# A minibinder against a WWE domain-containing protein from Mucorineae

The starting design is a 94-residue helical minibinder that lays its first two helices, and the loop between them, across the strands of a WWE domain-containing protein from Mucorineae.

Target sequence: MAIQWVYANGSIWTIFDKNTQQQIEALWSKHTSGWIQSSSFRGPVFVDTTQMVLIADGYSCAIARRTT

Starting binder: QSAREAIVEQQLRDHIHFAEFVRRFRGPKRRFIRFLLRIAESEAKYDPRYRDLLRLIRRLAEREELSKEEVRRRVARELERQIREVERELRRLQ

Backbone model:
């Protein structure tokens, strides 16, 4: 079973880069929210694993955990 | 000790990230306040310093006459103060 993290990018789900997925998975497995650094985003990103949202500079978007 | 040092290092990184978010935020005041509240509320579950920050943000949210830039400056100032406090604690552990 493989785990994949995605975020809502307009009307499509986009897969995070591997490093970002590892950071989100670490937060999720600990049932905590927190800051991550991602090459896909400019600046710090706050991940709320309770609400399953990502807060970036000026916007927020849904995130989801998928098994493949 | 080593475990406490790691906790304080993480607190420092979290504060620095939050300060950078505050500095870089682009968007209307209402969204800024909403994001500040959500982040501070989440962090305050584990770090009592964020309870002080959360209280400040709530007071600022009640002051409709303040511009986004005035809110940014006051929140950034408090985060900067807390960063110096955490840095001092980290130095004592090292």
């Amino acid at each position: 079973m493989a785990i994949q993290w995605v975020y809502a990018n307009g009307s499509i789900w986009t897969i995070f880069d591997k490093n970002t997925q590892q950071q989100i998975e670490a937060l999720w497995s600990k049932h905590t929210s927190g800051w991550i650094q991602s090459s896909s985003f400019r600046g710090p990103v706050f991940v709320d694993t309770t609400q399953m949202v990502l807060i970036a500079d000026g916007y927020s978007c849904a995130i989801a955990r998928r098994t493949t | 000790q080593s475990a406490r040092e790691a906790i304080v290092e993480q607190q420092l990184r979290d504060h620095i990230h939050f300060a950078e978010f505050v500095r870089r935020f682009r968007g209307p005041k209402r969204r800024f306040i909403r994001f500040l509240l959500r982040i501070a509320e989440s962090e305050a579950k584990y770090d009592p310093r964020y309870r002080d920050l959360l209280r400040l943000i709530r007071r600022l949210a009640e002051r409709e006459e303040l511009s986004k830039e005035e809110v940014r400056r006051r929140v950034a100032r408090e985060l900067e103060r807390q960063i110096r406090e955490v840095e001092r604690e980290l130095r004592r552990l090292q």

On binder helix 1, Asp14, His17, Phe18 and Phe21 gather around target Trp35, while Glu20 rests against target Pro44. The binder's loop meets target Asp57 and Gly58. From helix 2, Phe35, Arg38 and Ile39 cover target Ile55, Ser42 touches target Phe46, and Glu43 hydrogen-bonds to target Trp35. All structures and changes in binding described here come from computation, and none has been checked by experiment. Each variant is made from, and compared with, the best design so far, the incumbent.

1. His17→Asp with Phe35→Leu is computed to be unfavorable. In helix 1, Asp17 still touches target Trp35 and Pro44 but loses the histidine's contact with target Gln37. In helix 2, leucine reaches only target Ile55, where phenylalanine also covered Tyr59 and Ser60. A new salt bridge from binder Arg24 to target Asp57 does not compensate, and either substitution could be responsible.

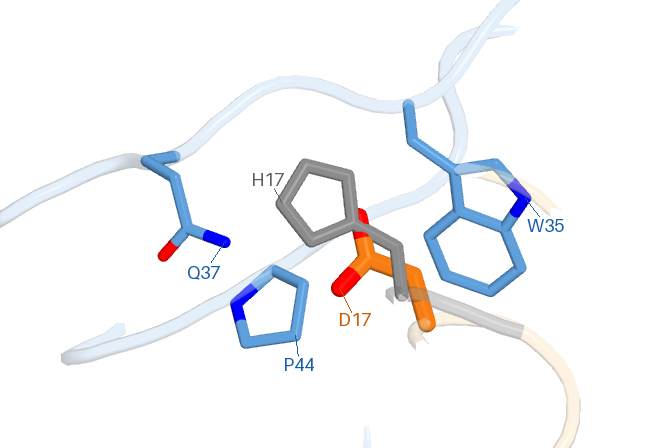
His17→Asp near target Trp35, Gln37 and Pro44, with the old side chain in gray, the new one in orange and target residues in blue. Each close-up shows one of several predicted models, with close polar atoms joined by dashes; the description keeps to bonds found in a majority of the models.

2. With Phe21→Arg and Arg24→Ala, both in helix 1, predicted affinity falls sharply. The variant cannot be placed reliably on the target, so there are no new contacts to read. Phe21 lay between target Trp35 and Ile55, plausibly a poor place for a charge, though the loss of binder Arg24 may also count.

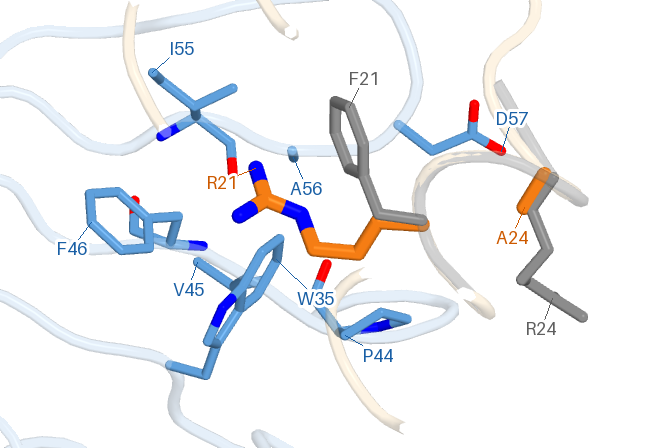
Phe21→Arg and Arg24→Ala, laid onto the earlier design's pose, with target Trp35, Pro44, Ile55 and their neighbors.

3. His17→Asn alone leaves predicted affinity essentially unchanged. Asparagine keeps the contacts with target Trp35 and Pro44 and hydrogen-bonds to target Gln37, which histidine only touched. A neutral amide seems an even trade for the ring, and the starting design remains the incumbent.

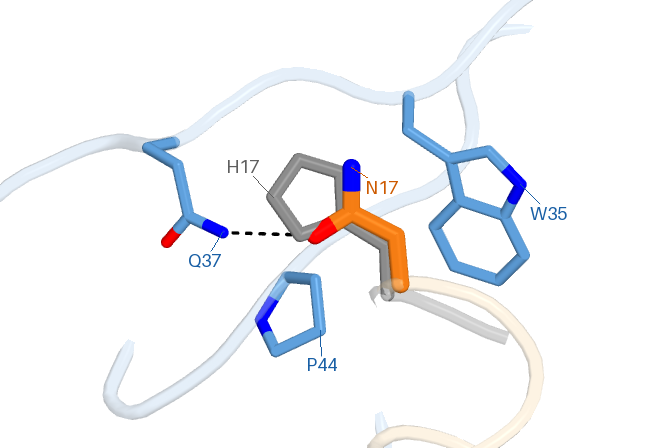
His17→Asn beside target Trp35, Gln37 and Pro44.

4. His17→Glu with Phe25→Tyr is predicted to destabilize the complex. Glu17 hydrogen-bonds to target Gln37, but both it and binder Glu20 lose touch with target Pro44. In the loop, Tyr25 only grazes target Gly58, and binder Arg26 loses its hydrogen bond to target Asp57. Both variants with an acid at position 17 have fared worse, although each carries a second substitution.

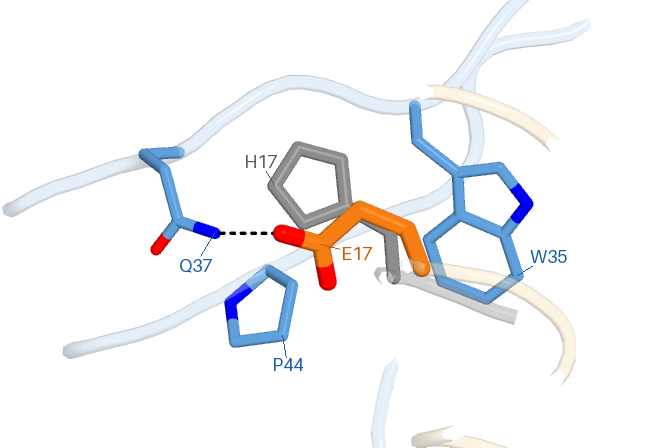
His17→Glu with target Trp35, Gln37 and Pro44.

5. Predicted affinity falls with Phe35→Thr. The ring spanned target Ile55, Tyr59 and Ser60, whereas the short threonine hardly reaches Ile55. The binder's loop also loses its contacts from Phe25 to target Gly58 and from Arg26 to target Asp57. This single substitution suggests that the site needs a large side chain to cover it.

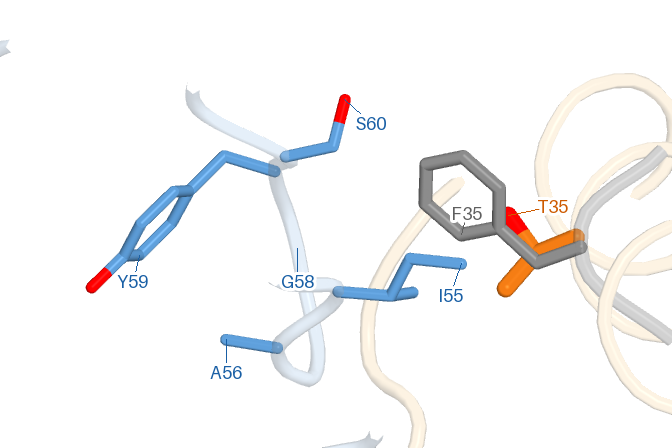
Phe35→Thr facing target Ile55, Ala56, Gly58, Tyr59 and Ser60.

6. Combining His17→Asn with Ser42→Ala is computed to be neutral. Asn17 again hydrogen-bonds to target Gln37, and alanine in helix 2 sits against target Phe46 as serine did. The serine hydroxyl therefore appears dispensable.

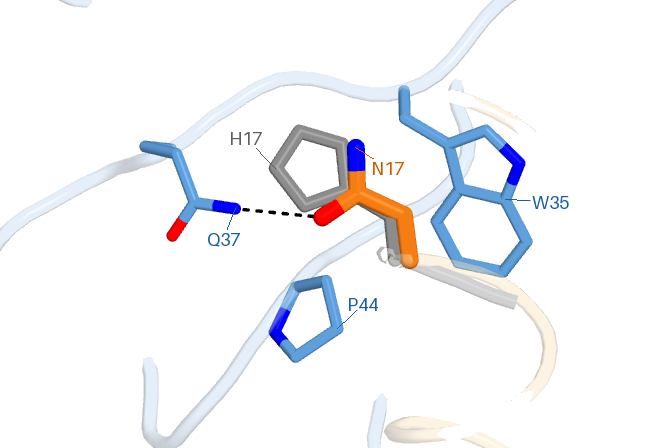
His17→Asn and the surrounding target residues Trp35, Gln37 and Pro44.

7. Phe21→Met is computed to be unfavorable. Methionine keeps the contact with target Trp35 but trades Ile55 for Asp57. Binder Arg24 gains a salt bridge to target Asp57, while binder Arg26 loses its hydrogen bond there. A slim, flexible chain probably fills the space between the two hydrophobic target residues less well than a ring.

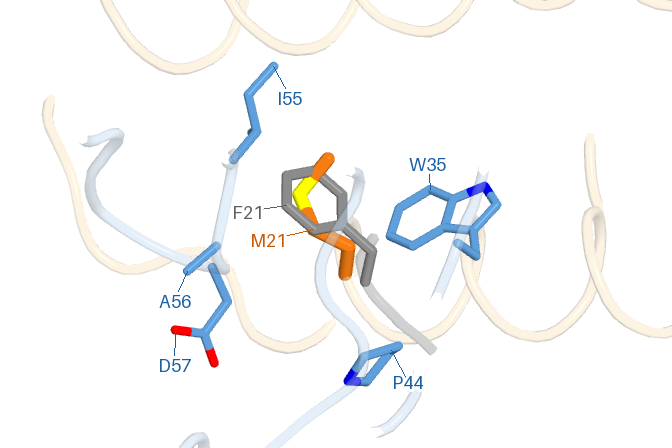
Phe21→Met among target Trp35, Pro44, Ile55, Ala56 and Asp57.

8. His17→Asn with Phe21→Trp is predicted to stabilize the complex. The indole retains target Trp35 and Ile55, extends to Ala56 and Asp57, and hydrogen-bonds to the Ala56 backbone, which phenylalanine's side chain cannot do. Asn17 bonds to target Gln37 as before. Binder Arg24, previously near the like charge of target Arg42, now bonds to that residue's backbone, and binder Arg26 pairs main chain to main chain with target Asp57. Since Asn17 alone was neutral, the tryptophan probably supplies the gain. Both substitutions pass into the new incumbent.

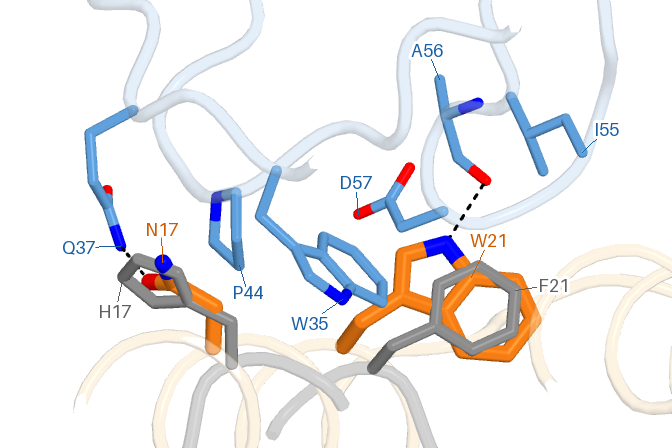
Phe21→Trp and His17→Asn with target Trp35, Gln37, Pro44, Ile55, Ala56 and Asp57.

9. Lys68→Val makes no appreciable difference to predicted affinity. The position lies in helix 4, and neither side chain makes a lasting contact with the target. Binder Arg24 picks up a contact with target Asp57, to no evident effect, and the valine is not kept.

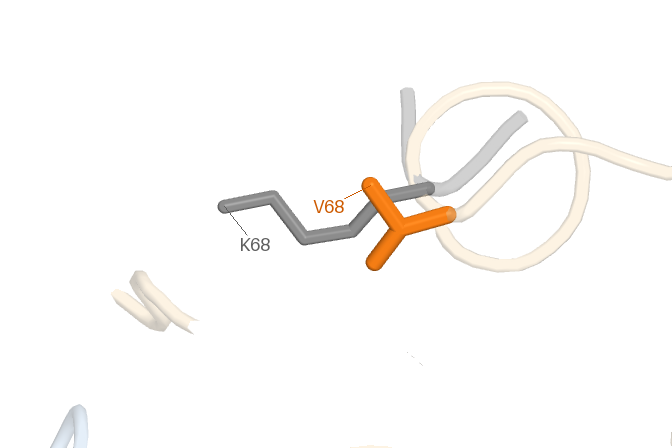
Lys68→Val, with no target residue close enough to be drawn.

10. Phe25→Tyr with Glu43→Asp is computed to be strongly unfavorable. Tyrosine preserves the loop's contacts with target Asp57 and Gly58. The visible loss is in helix 2, where Glu43 hydrogen-bonded to target Trp35 and lay against Phe46, and aspartate, one methylene shorter, scarcely reaches either. That points to side-chain length, but Tyr25 has now appeared in two poorer variants and cannot be cleared.

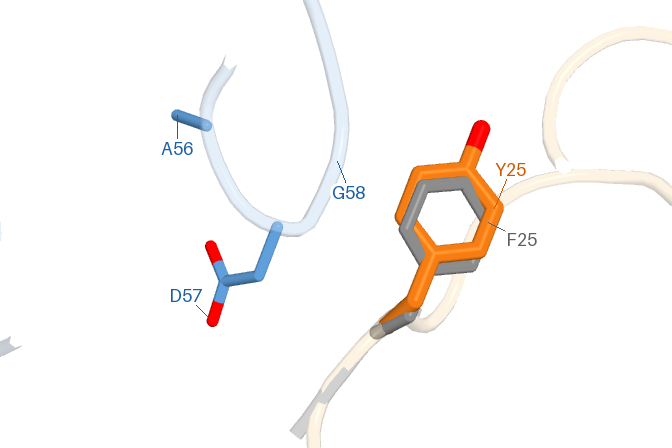
Phe25→Tyr next to target Ala56, Asp57 and Gly58.

11. Predicted affinity rises with Arg38→His. This helix 2 residue keeps its contact with target Ile55 and adds a hydrogen bond to target Asp48. Arginine might seem the natural partner for an aspartate, but it made no such bond here; the compact imidazole apparently presents its donor at a better distance. His38 joins Asn17 and Trp21 in the incumbent.

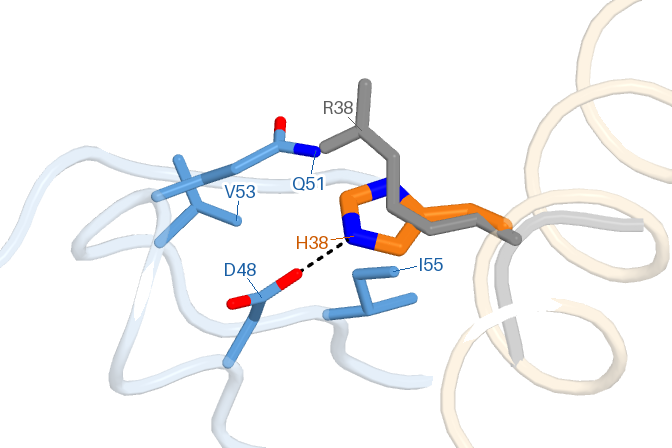
Arg38→His with target Asp48, Gln51, Val53 and Ile55.

12. Arg24→Leu with Tyr46→Phe is predicted to destabilize the complex severely. Leucine cannot replace the arginine's hydrogen bond to the backbone of target Arg42, and only brushes target Gly43, Pro44 and Asp57. Helix 1 also loses the bonds from Asn17 and Glu20 to target Gln37 and from Trp21 to target Ala56. In helix 2, position 46 gives up just a faint contact with target His31, so position 24 is the likelier cause, though it is not isolated.

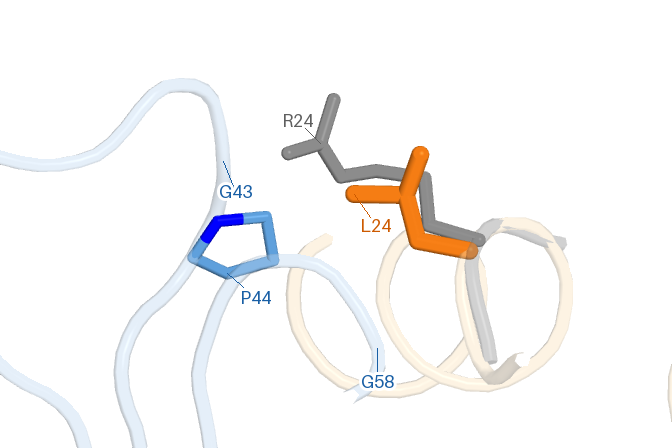
Arg24→Leu near target Gly43, Pro44 and Gly58, with the old binder laid onto the new pose.

13. For Arg26→Tyr with Phe35→Asn, predicted affinity falls. Tyr26 keeps the main-chain bond to target Asp57 and adds contacts with Asp57 and Gly58. Asn35 holds only target Ile55, abandoning Tyr59 and Ser60, and binder Glu20 loses its bond to target Gln37. The pattern at position 35 echoes leucine and threonine, making the missing ring the more probable explanation.

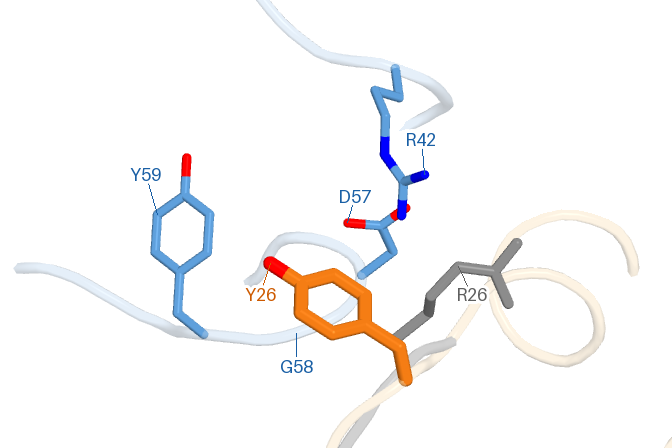
Arg26→Tyr alongside target Arg42, Asp57, Gly58 and Tyr59.

14. Phe18→Val is computed to be highly unfavorable, and no dependable binding pose emerges. Phe18 touched only target Trp35, so a short list of partners need not mean a minor role. Valine removes an aromatic contact and is also a poorer helix former; either could unsettle helix 1.

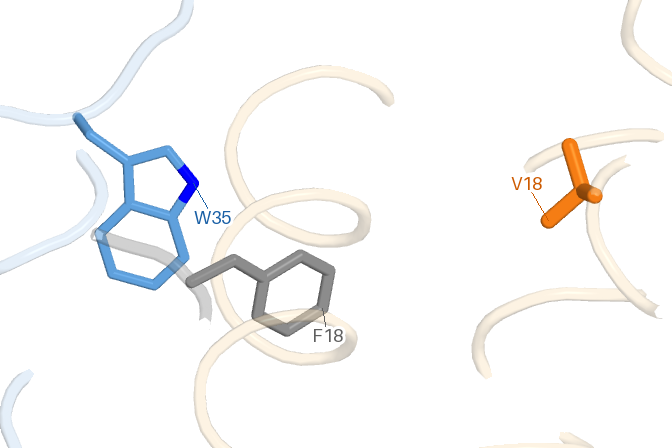
Phe18→Val by target Trp35, with the variant laid onto the earlier design's pose.

15. Glu20→Trp brings a steep fall in predicted affinity. Glutamate hydrogen-bonded to target Gln37 and touched Pro44; tryptophan lies over target Gly43 and Pro44 without that bond. Binder Trp21 leaves target Ile55 and its bond to Ala56, turning to Gly43 and the Pro44 backbone, and binder Asn17 loses its bond to target Gln37. The added bulk seems to displace neighbors that were well seated.

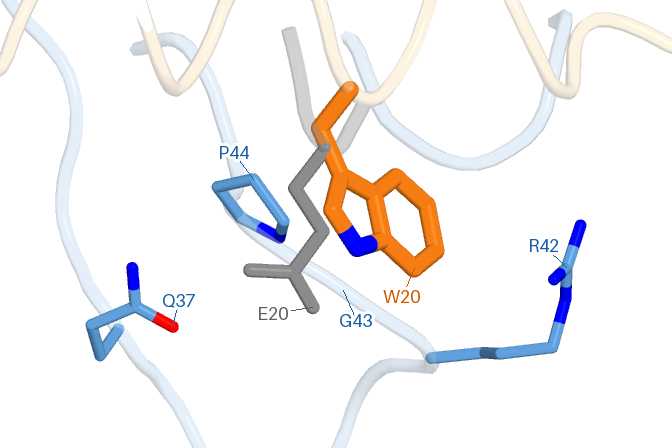
Glu20→Trp against target Gln37, Arg42, Gly43 and Pro44.

16. Arg26→Gln is computed to be about neutral, and the incumbent stays. The loop's hydrogen bond to target Asp57 survives, as it did with tyrosine, because it joins the two main chains. Binder Glu20 loses its bond to target Gln37 at little apparent cost.

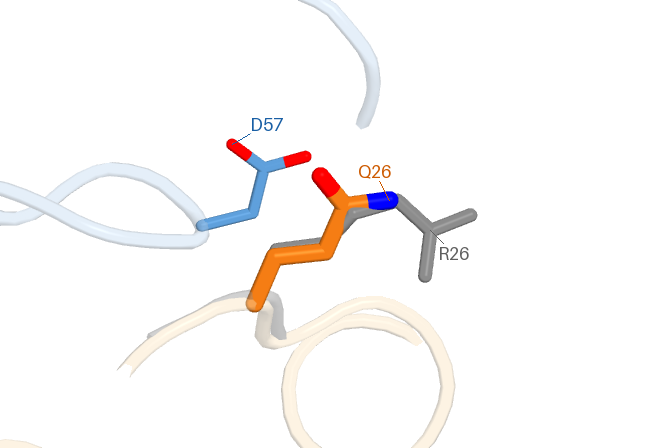
Arg26→Gln beside target Asp57.

17. With Glu20→Lys and Tyr46→Gln, predicted affinity holds roughly steady, so neither is adopted. Lysine stays against target Pro44 without bonding to Gln37, and Gln46 swaps a marginal contact with target His31 for one with Thr32. Binder Arg26 gains a salt bridge to target Asp57 but also nears the like charge of target Arg42. Tolerance of a charge reversal suggests that tryptophan's problem at position 20 was its shape more than the missing acid.

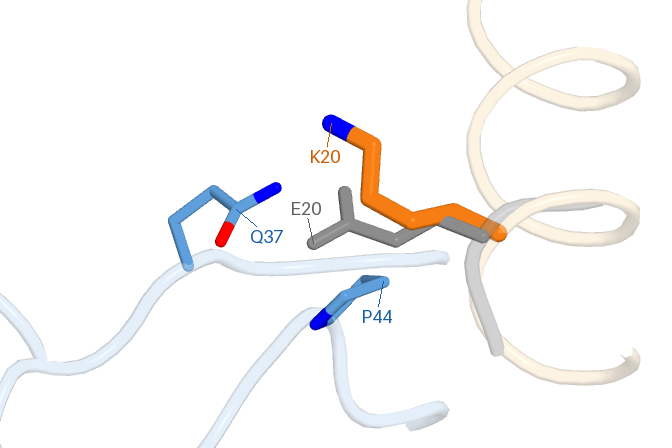
Glu20→Lys near target Gln37 and Pro44.

The best design overall is the variant from trial 11, carrying His17→Asn, Phe21→Trp and Arg38→His. Its predicted affinity is far above that of the starting design, and its interface is modelled with confidence.

Final binder: QSAREAIVEQQLRDHINFAEWVRRFRGPKRRFIRFLLHIAESEAKYDPRYRDLLRLIRRLAEREELSKEEVRRRVARELERQIREVERELRRLQ

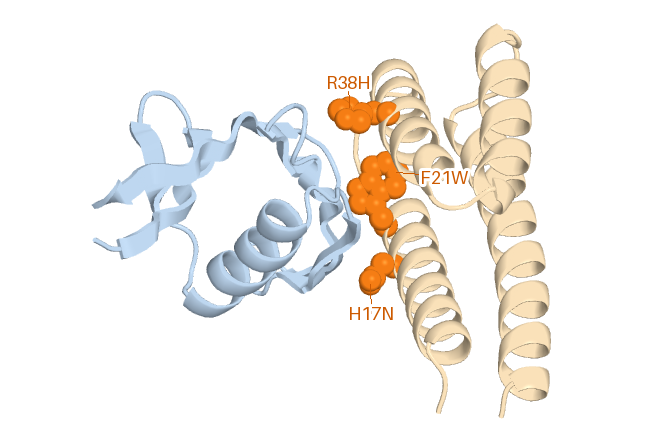
The final complex, with the target in pale blue, the binder in pale orange and the side chains that differ from the start as orange spheres.

On this target, the predictions favor aromatic coverage of Trp35 and Ile55, edged by well-placed hydrogen bonds. In the binder, that means phenylalanine at 18, tryptophan at 21 to span both residues and bond to the target's Ala56 backbone, and phenylalanine at 35 to cover target Ile55, Tyr59 and Ser60. Histidine at 38 is preferred to arginine opposite target Asp48. Binder Ile39 touches target Trp35, Phe46 and Ile55 but was never varied.

On the weaker evidence of paired substitutions, the predictions also favor keeping binder Glu43, long enough to bond to target Trp35, and Arg24, which reaches the backbone of target Arg42. There is more freedom elsewhere in the binder: histidine or asparagine at 17, glutamate or lysine at 20, arginine or glutamine at 26, and serine or alanine at 42. The changes to avoid are smaller or nonaromatic residues at 18, 21 and 35 and a bulky ring at 20, with acids at 17 and tyrosine at 25 under suspicion.